Researcher: The target is the translation initiation factor 3 C-terminal domain-containing protein from Pentapetalae: MDLKELKMGYNIDVHDYSVRLKAAQKFLKDGDKVKVIVNLKGRENEFRAKAVELLKQFQIDVGELATLEGKNFKDRNMFIVLVPNKILLQKAQDQPKEND

The starting nanobody, numbered sequentially along its chain, is: QVQLQESGGGLVQAGGSLRLSCAVSGITVDEALMYWYRQAPGKQRELVAIIYDDGGTIYADSAKGRFTISRDNTKNTVYLQMDNLKPEDTAVYYCNAFWRITEYWGQGTQVTVSS

Co-folded model of the target and the binder:
Amino acid sequence: MDLKELKMGYNIDVHDYSVRLKAAQKFLKDGDKVKVIVNLKGRENEFRAKAVELLKQFQIDVGELATLEGKNFKDRNMFIVLVPNKILLQKAQDQPKEND
Amino acid sequence: QVQLQESGGGLVQAGGSLRLSCAVSGITVDEALMYWYRQAPGKQRELVAIIYDDGGTIYADSAKGRFTISRDNTKNTVYLQMDNLKPEDTAVYYCNAFWRITEYWGQGTQVTVSS
């Protein structure tokens, strides 16, 4: 189990966002932790709220593959740490024979 | 079942103040990330303020220095104090809770600031 880092700008475009989301999903399915980082430059207060929105959306889009282990929104190096959600994977294994 | 109910909106003159409330049930406000958003007619919804589970806050540039997010854990309620209101603050204001992987929204409360 490794810690993988994914970096994004607060103004990342849709394509680059999708690439990072797919990478995070793969790392989580492989059992790795994922640290998702937005590093702010310049007029940081102007963009801090956008960075939080981006990290929230990323967590929503990862969905049940992960749980949140940690976050930092207090300085320029804003991030979340996602860990694989083994509980949901185990529940999915336990239910397939209940239907015909 | 999580429910959010906003109140405290209304009509106010520019330079005035309003305090919005968001009463929460189904979760405790100190276990979720709590947000205020707003949406003006014809515009996309935008973030106004956040309060974290540990009490830290972040504000959008449009809100800094004028708005204050806070919470009362005993009443399970989140507040938005809005001071020095401007006509451009006119919008429907929404409370939002992010708990685990799910967002929960209130119905919104209208704030109208006349010039």

Modeller: The structures here are computed rather than measured, so every effect on binding is a prediction.

Researcher: What does Arg100Asn do in the nanobody's CDR3?

Modeller: Predicted affinity is essentially unchanged. Arg100 only grazes target Gln59, and asparagine finds no lasting partner, so little is at stake. The starting design remains the running best.

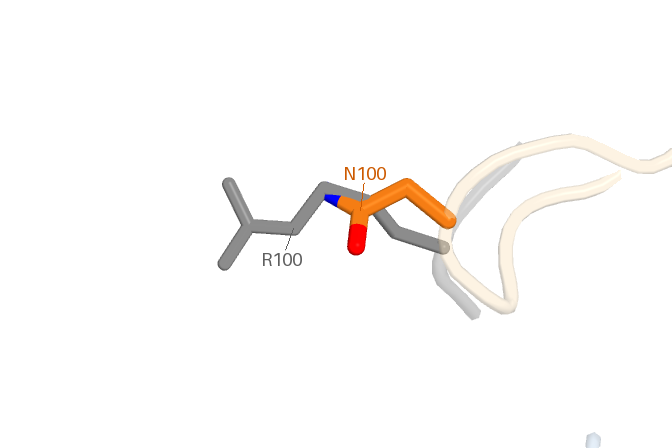
Arg100Asn, with no target residue near enough to draw; close-ups show old side chains in gray, new ones in orange and target residues in blue. The close-ups each come from a single predicted structure, whose polar contacts are dashed; the text follows the consensus of the predictions, so the two can differ.

Researcher: And Tyr35Phe in CDR1, with Ile50Val and Tyr52Arg in CDR2?

Modeller: Predicted affinity decreases sharply, and the set is dropped. Tyr35, Ile50 and Tyr52 rest against target Lys56, Val52 and Phe73, respectively. The variant has no reliable docked position, so I cannot say which replacement is responsible.

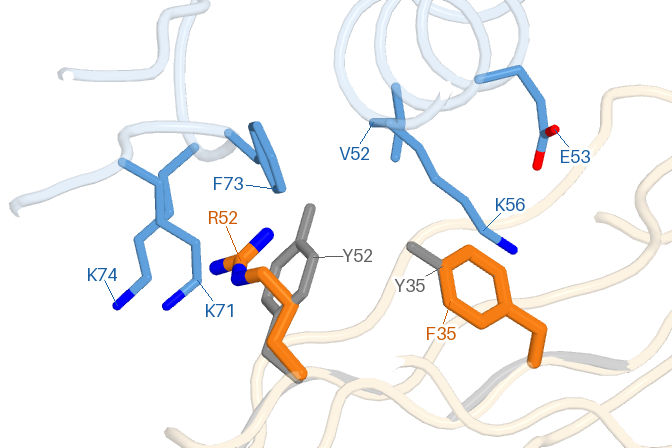
Tyr35Phe and Tyr52Arg overlaid on the earlier pose, with target Val52, Lys56, Lys71 and Phe73.

Researcher: How about Ile58Met in CDR2?

Modeller: It brings a large decrease in predicted affinity and is discarded. Ile58 lies against Arg48 and Ala49 on the target helix, while methionine leaves the complex uncertain. A branched, less flexible side chain may fit better.

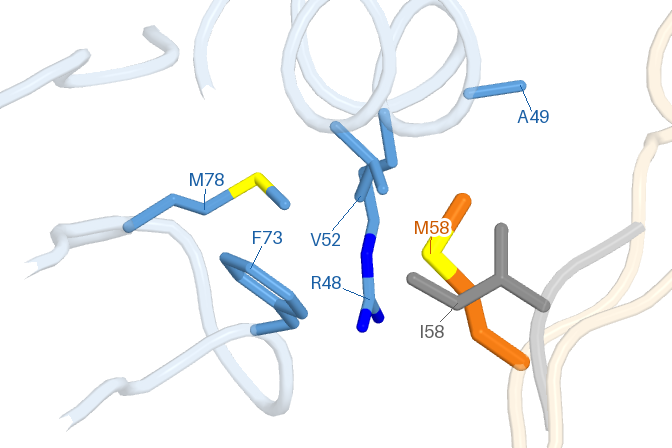
Ile58Met beside target Arg48, Ala49 and Val52.

Researcher: What if CDR3 takes Phe98Leu, Arg100Asn and Ile101Thr together?

Modeller: Predicted affinity increases, making this the running best. Leu98 keeps phenylalanine's contacts with target Lys56, Gln59 and Ile60. Where Ile101 lay against target Gly63 and Glu64, Thr101 touches Gln59 and Gly63 and hydrogen-bonds to the Gly63 backbone.

Asn100 now makes a backbone hydrogen bond to target Gln59, meets Thr67 and hydrogen-bonds to the Leu68 backbone. Since asparagine alone changes little, its neighbours may help seat it.

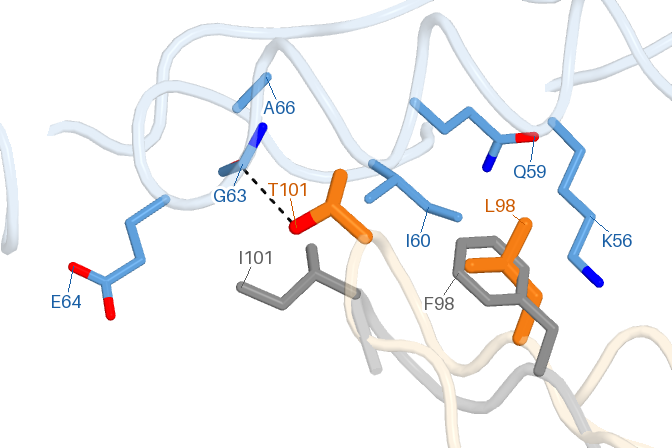
Phe98Leu and Ile101Thr near target Lys56, Gln59, Ile60 and Gly63.

Researcher: What follows from Glu103His, also in CDR3?

Modeller: A steep decrease in predicted affinity, so glutamate stays. It forms a salt bridge with target Lys56 and leans on Ile60. The histidine variant cannot be placed with confidence, plausibly because the negative charge pairing with that lysine is gone.

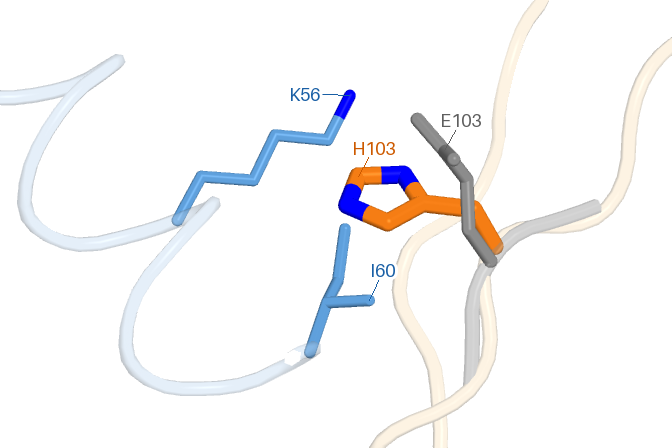
Glu103His overlaid on the earlier pose, with target Lys56 and Ile60.

Researcher: And Tyr52Asp in CDR2?

Modeller: Predicted affinity increases, and Asp52 joins the running best. Tyrosine rests on target Phe73, whereas aspartate forms a salt bridge with Lys71 on a target strand. Charge pairing seems worth more here than aromatic contact.

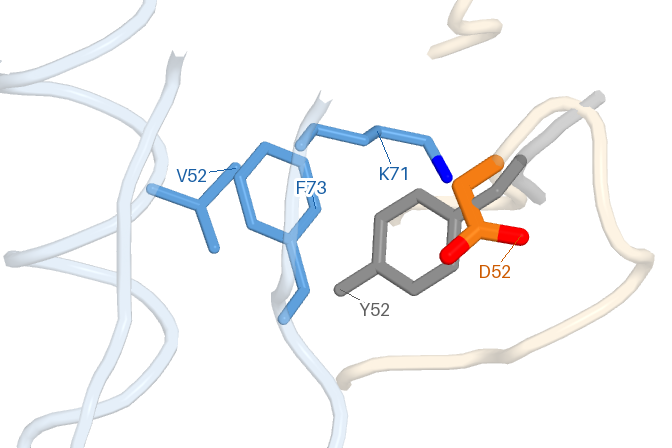
Tyr52Asp with target Val52, Lys71 and Phe73.

Researcher: How does Ile58Met fare on this background?

Modeller: Predicted affinity decreases, so isoleucine is retained. Methionine keeps contact with target Arg48 but trades Ala49 for Val52. Both steps suggest that isoleucine's shape suits this patch better.

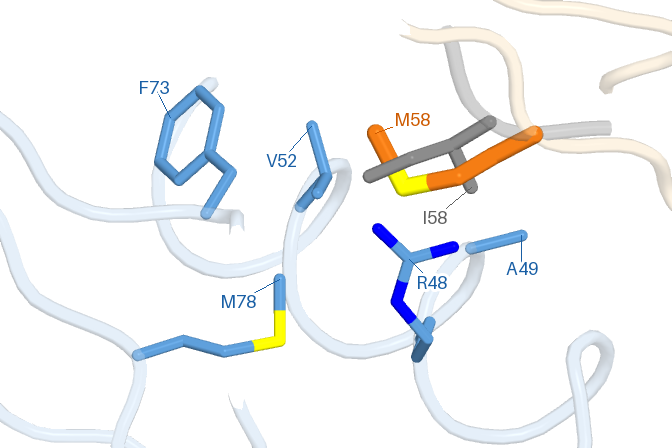
Ile58Met with target Arg48, Ala49 and Val52.

Researcher: Suppose Asp52Tyr and Asn100Arg are combined with Glu103Asp?

Modeller: Then predicted affinity decreases greatly, and none is kept. Tyr52 gives up the salt bridge to target Lys71 for packing and a backbone hydrogen bond at Phe73. Arg100 holds target Gln59 but loses Thr67 and Leu68. Asp103 still reaches Lys56 and Ile60, so the reversions look likelier causes, though this step cannot separate them.

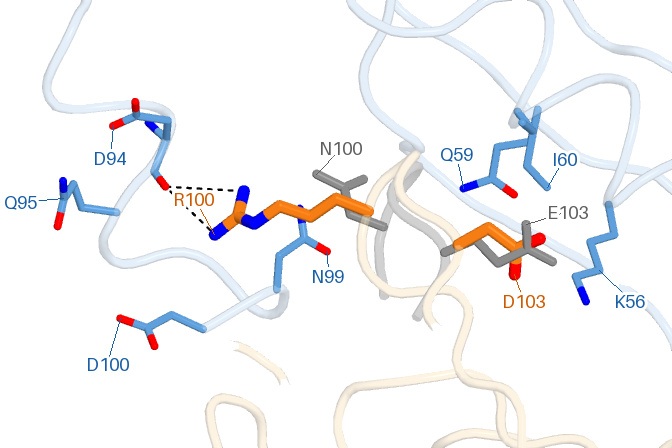
Asn100Arg and Glu103Asp with target Lys56, Gln59 and Ile60.

Researcher: What about Asp53Thr in CDR2, with Leu98Trp and Thr101Pro?

Modeller: Predicted affinity decreases, leaving the running best as it is. Thr53 barely reaches target Lys71, aspartate's salt-bridge partner. Trp98 keeps leucine's contacts and adds a hydrogen bond to target Gln59, but Pro101, lacking a hydrogen-bond donor, loses hold of Gln59 and Gly63. Binder Glu103 also slips off Ile60. These losses may outweigh the new bond.

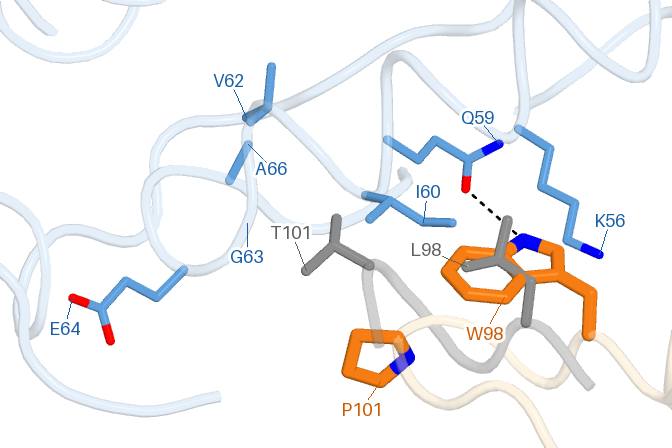
Leu98Trp and Thr101Pro near target Lys56, Gln59, Ile60 and Gly63.

Researcher: And Asp54Glu in CDR2, alongside Leu98Trp and Asn100Arg?

Modeller: The decrease in predicted affinity is large, and all are dropped. Binder position 54 switches its salt bridge from target Lys71 to Lys74. Trp98 hydrogen-bonds to Gln59 but loses Ile60, and Arg100 lets go of Thr67 and Leu68. Binder Asp52 and Thr101 also lose their bonds to Lys71 and Gly63, so the disturbance appears to spread across both loops.

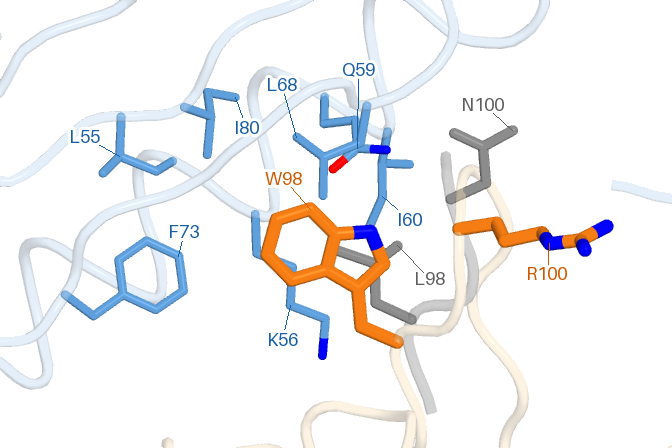
Leu98Trp and Asn100Arg with target Lys56, Gln59, Ile60 and Leu68.

Researcher: What happens with Asp53Ser, Thr101Ile and Glu103Asp?

Modeller: Predicted affinity decreases, so these are set aside. Ser53 swaps the salt bridge to target Lys71 for a hydrogen bond, and Asp103 preserves glutamate's partners. Ile101 touches target Gly63 and Glu64 but has no hydroxyl to bond with the backbone. Binder Leu98 loses Gln59, and Asn100 loses Thr67 and Leu68, hinting that threonine helps position the loop.

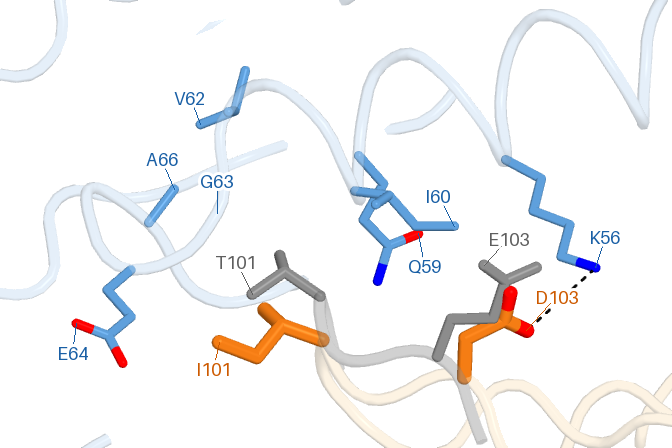
Thr101Ile and Glu103Asp near target Lys56, Ile60, Gly63 and Glu64.

Researcher: What does Gly56Leu do in CDR2?

Modeller: It increases predicted affinity and enters the running best. Glycine makes no lasting contact, while leucine reaches Phe73 and Lys74 in a target loop. It probably covers nonpolar surface on the ring and along the lysine's carbon chain.

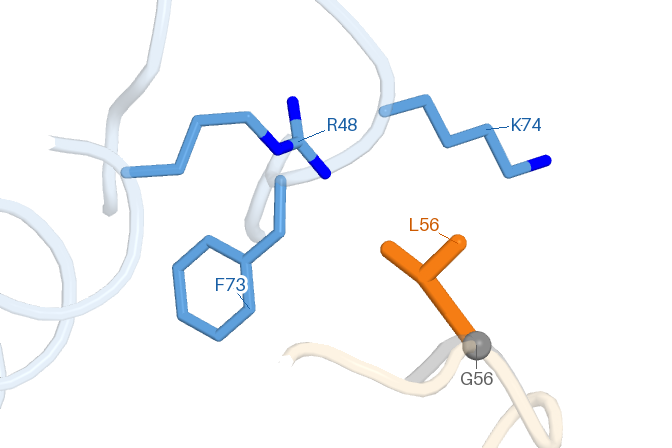
Gly56Leu with target Arg48, Phe73 and Lys74.

Researcher: And Asp53Thr by itself?

Modeller: Predicted affinity holds about level, and aspartate stays. A hydrogen bond replaces the salt bridge to target Lys71. With binder Asp52 and Asp54 nearby, this particular charge may be dispensable.

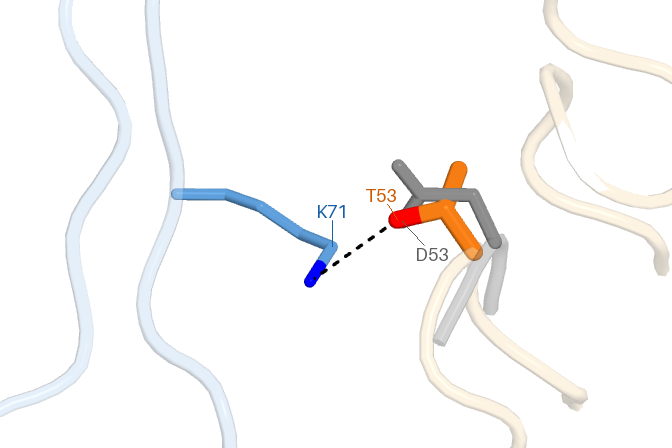
Asp53Thr beside target Lys71.

Researcher: How about Thr28Ala, Glu31Asp and Leu33Val in CDR1?

Modeller: Together they increase predicted affinity and become part of the running best. Binder positions 28 and 31 have no steady target contact before or after. Val33 keeps leucine's contact with target Phe73 but loses Lys71, while binder Asp52 gains Phe73. Valine may make room for that, but the contacts do not clearly explain the gain.

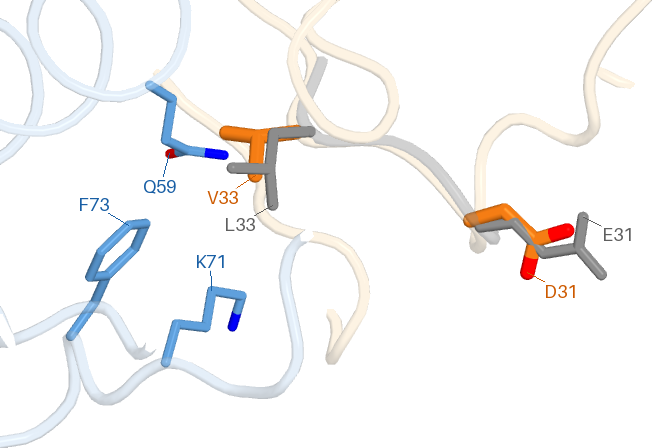
Leu33Val and Glu31Asp with target Gln59, Lys71 and Phe73.

Researcher: What comes of Leu56Val in CDR2?

Modeller: Predicted affinity barely moves, so leucine remains. Valine also sits against target Phe73 and Lys74, and binder Val33 picks up Lys71. Either branched hydrophobic side chain seems sufficient.

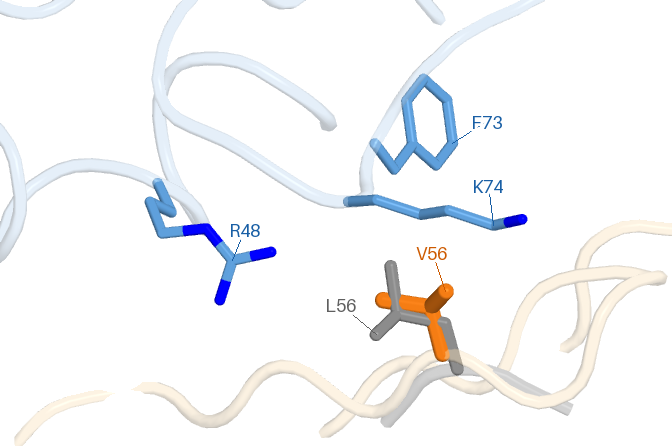
Leu56Val with target Arg48, Phe73 and Lys74.

Researcher: And Tyr35Gln in CDR1?

Modeller: Predicted affinity decreases steeply, and tyrosine is kept. Tyr35 lies against target Lys56, and with glutamine no dependable complex emerges. Tyrosine may supply a broad surface for the lysine, though the earlier set containing phenylalanine also fares badly, so a ring alone may not suffice.

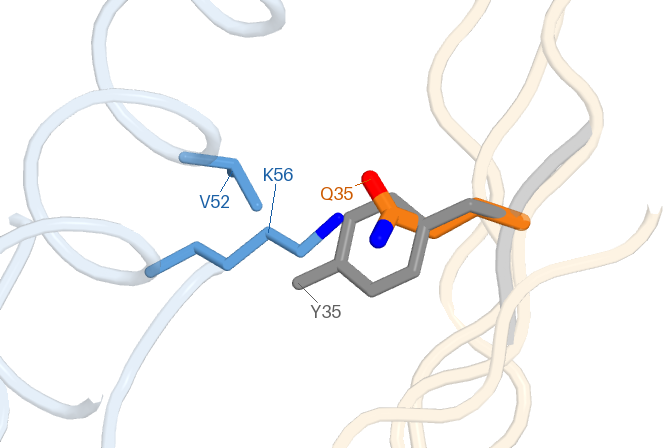
Tyr35Gln overlaid on the earlier pose, with target Val52 and Lys56.

Researcher: What about Asp53Thr, Leu98Trp and Thr101Ile together?

Modeller: There is a large decrease in predicted affinity, and the running best stands. Thr53 touches target Lys71 without a salt bridge. Trp98 hydrogen-bonds to Gln59 and shifts from Ile60 toward Leu55 and Phe73. Ile101 trades Gln59 and Gly63 for Glu64, and binder Asn100 loses Thr67 and Leu68. Since Asp53Thr alone is about neutral, the CDR3 replacements are the likelier cause.

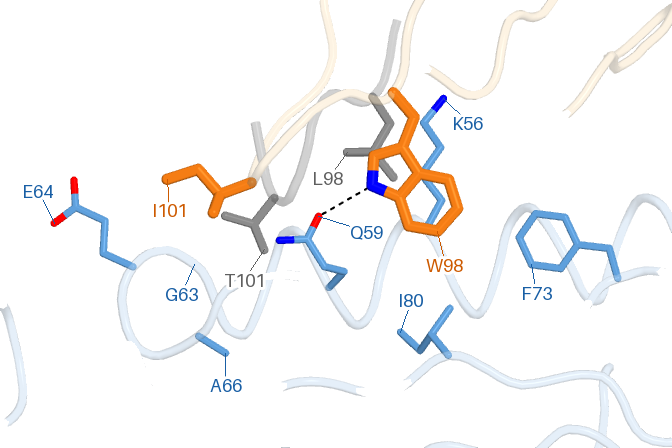
Leu98Trp and Thr101Ile near target Lys56, Gln59, Glu64 and Phe73.

Researcher: Which design is best overall?

Modeller: The one carrying Thr28Ala, Glu31Asp, Leu33Val, Tyr52Asp, Gly56Leu, Phe98Leu, Arg100Asn and Ile101Thr. Its predicted affinity is far above the starting design's, and its interface is confidently modelled: QVQLQESGGGLVQAGGSLRLSCAVSGIAVDDAVMYWYRQAPGKQRELVAIIDDDGLTIYADSAKGRFTISRDNTKNTVYLQMDNLKPEDTAVYYCNALWNTTEYWGQGTQVTVSS

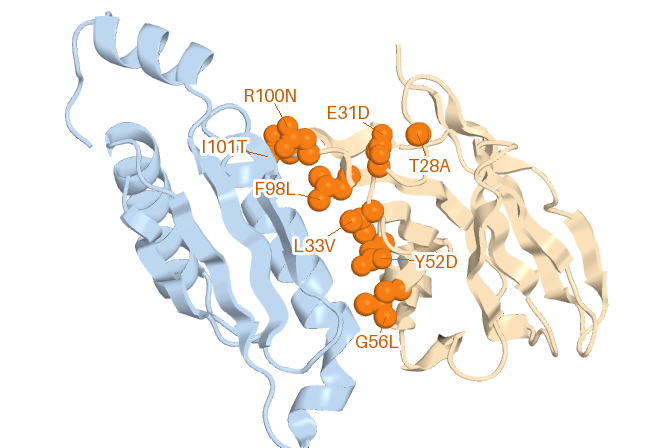
The whole final complex, with the target pale blue, the binder pale orange and side chains that differ from the start as orange spheres.

Researcher: What does this target want from a binder?

Modeller: The predictions favor surrounding target Lys56 with binder Tyr35, an acidic Glu103, and hydrogen bonds from Asn96 and framework Tyr37. Along the same helix, binder Leu47, Ile50 and Ile58 provide nonpolar packing.

For target Lys71 they favor acidic CDR2 residues, notably Asp52, with threonine tolerated at 53. Target Phe73 and Lys74 suit leucine or valine at binder position 56. In CDR3, they favor Leu98 against the helix, with small polar Asn100 and Thr101 bonding to the target backbone, a trio supported as a group.

They disfavor methionine at binder position 58, glutamine at 35 and histidine at 103, along with combinations that put tryptophan at 98, restore arginine at 100 or remove threonine from 101.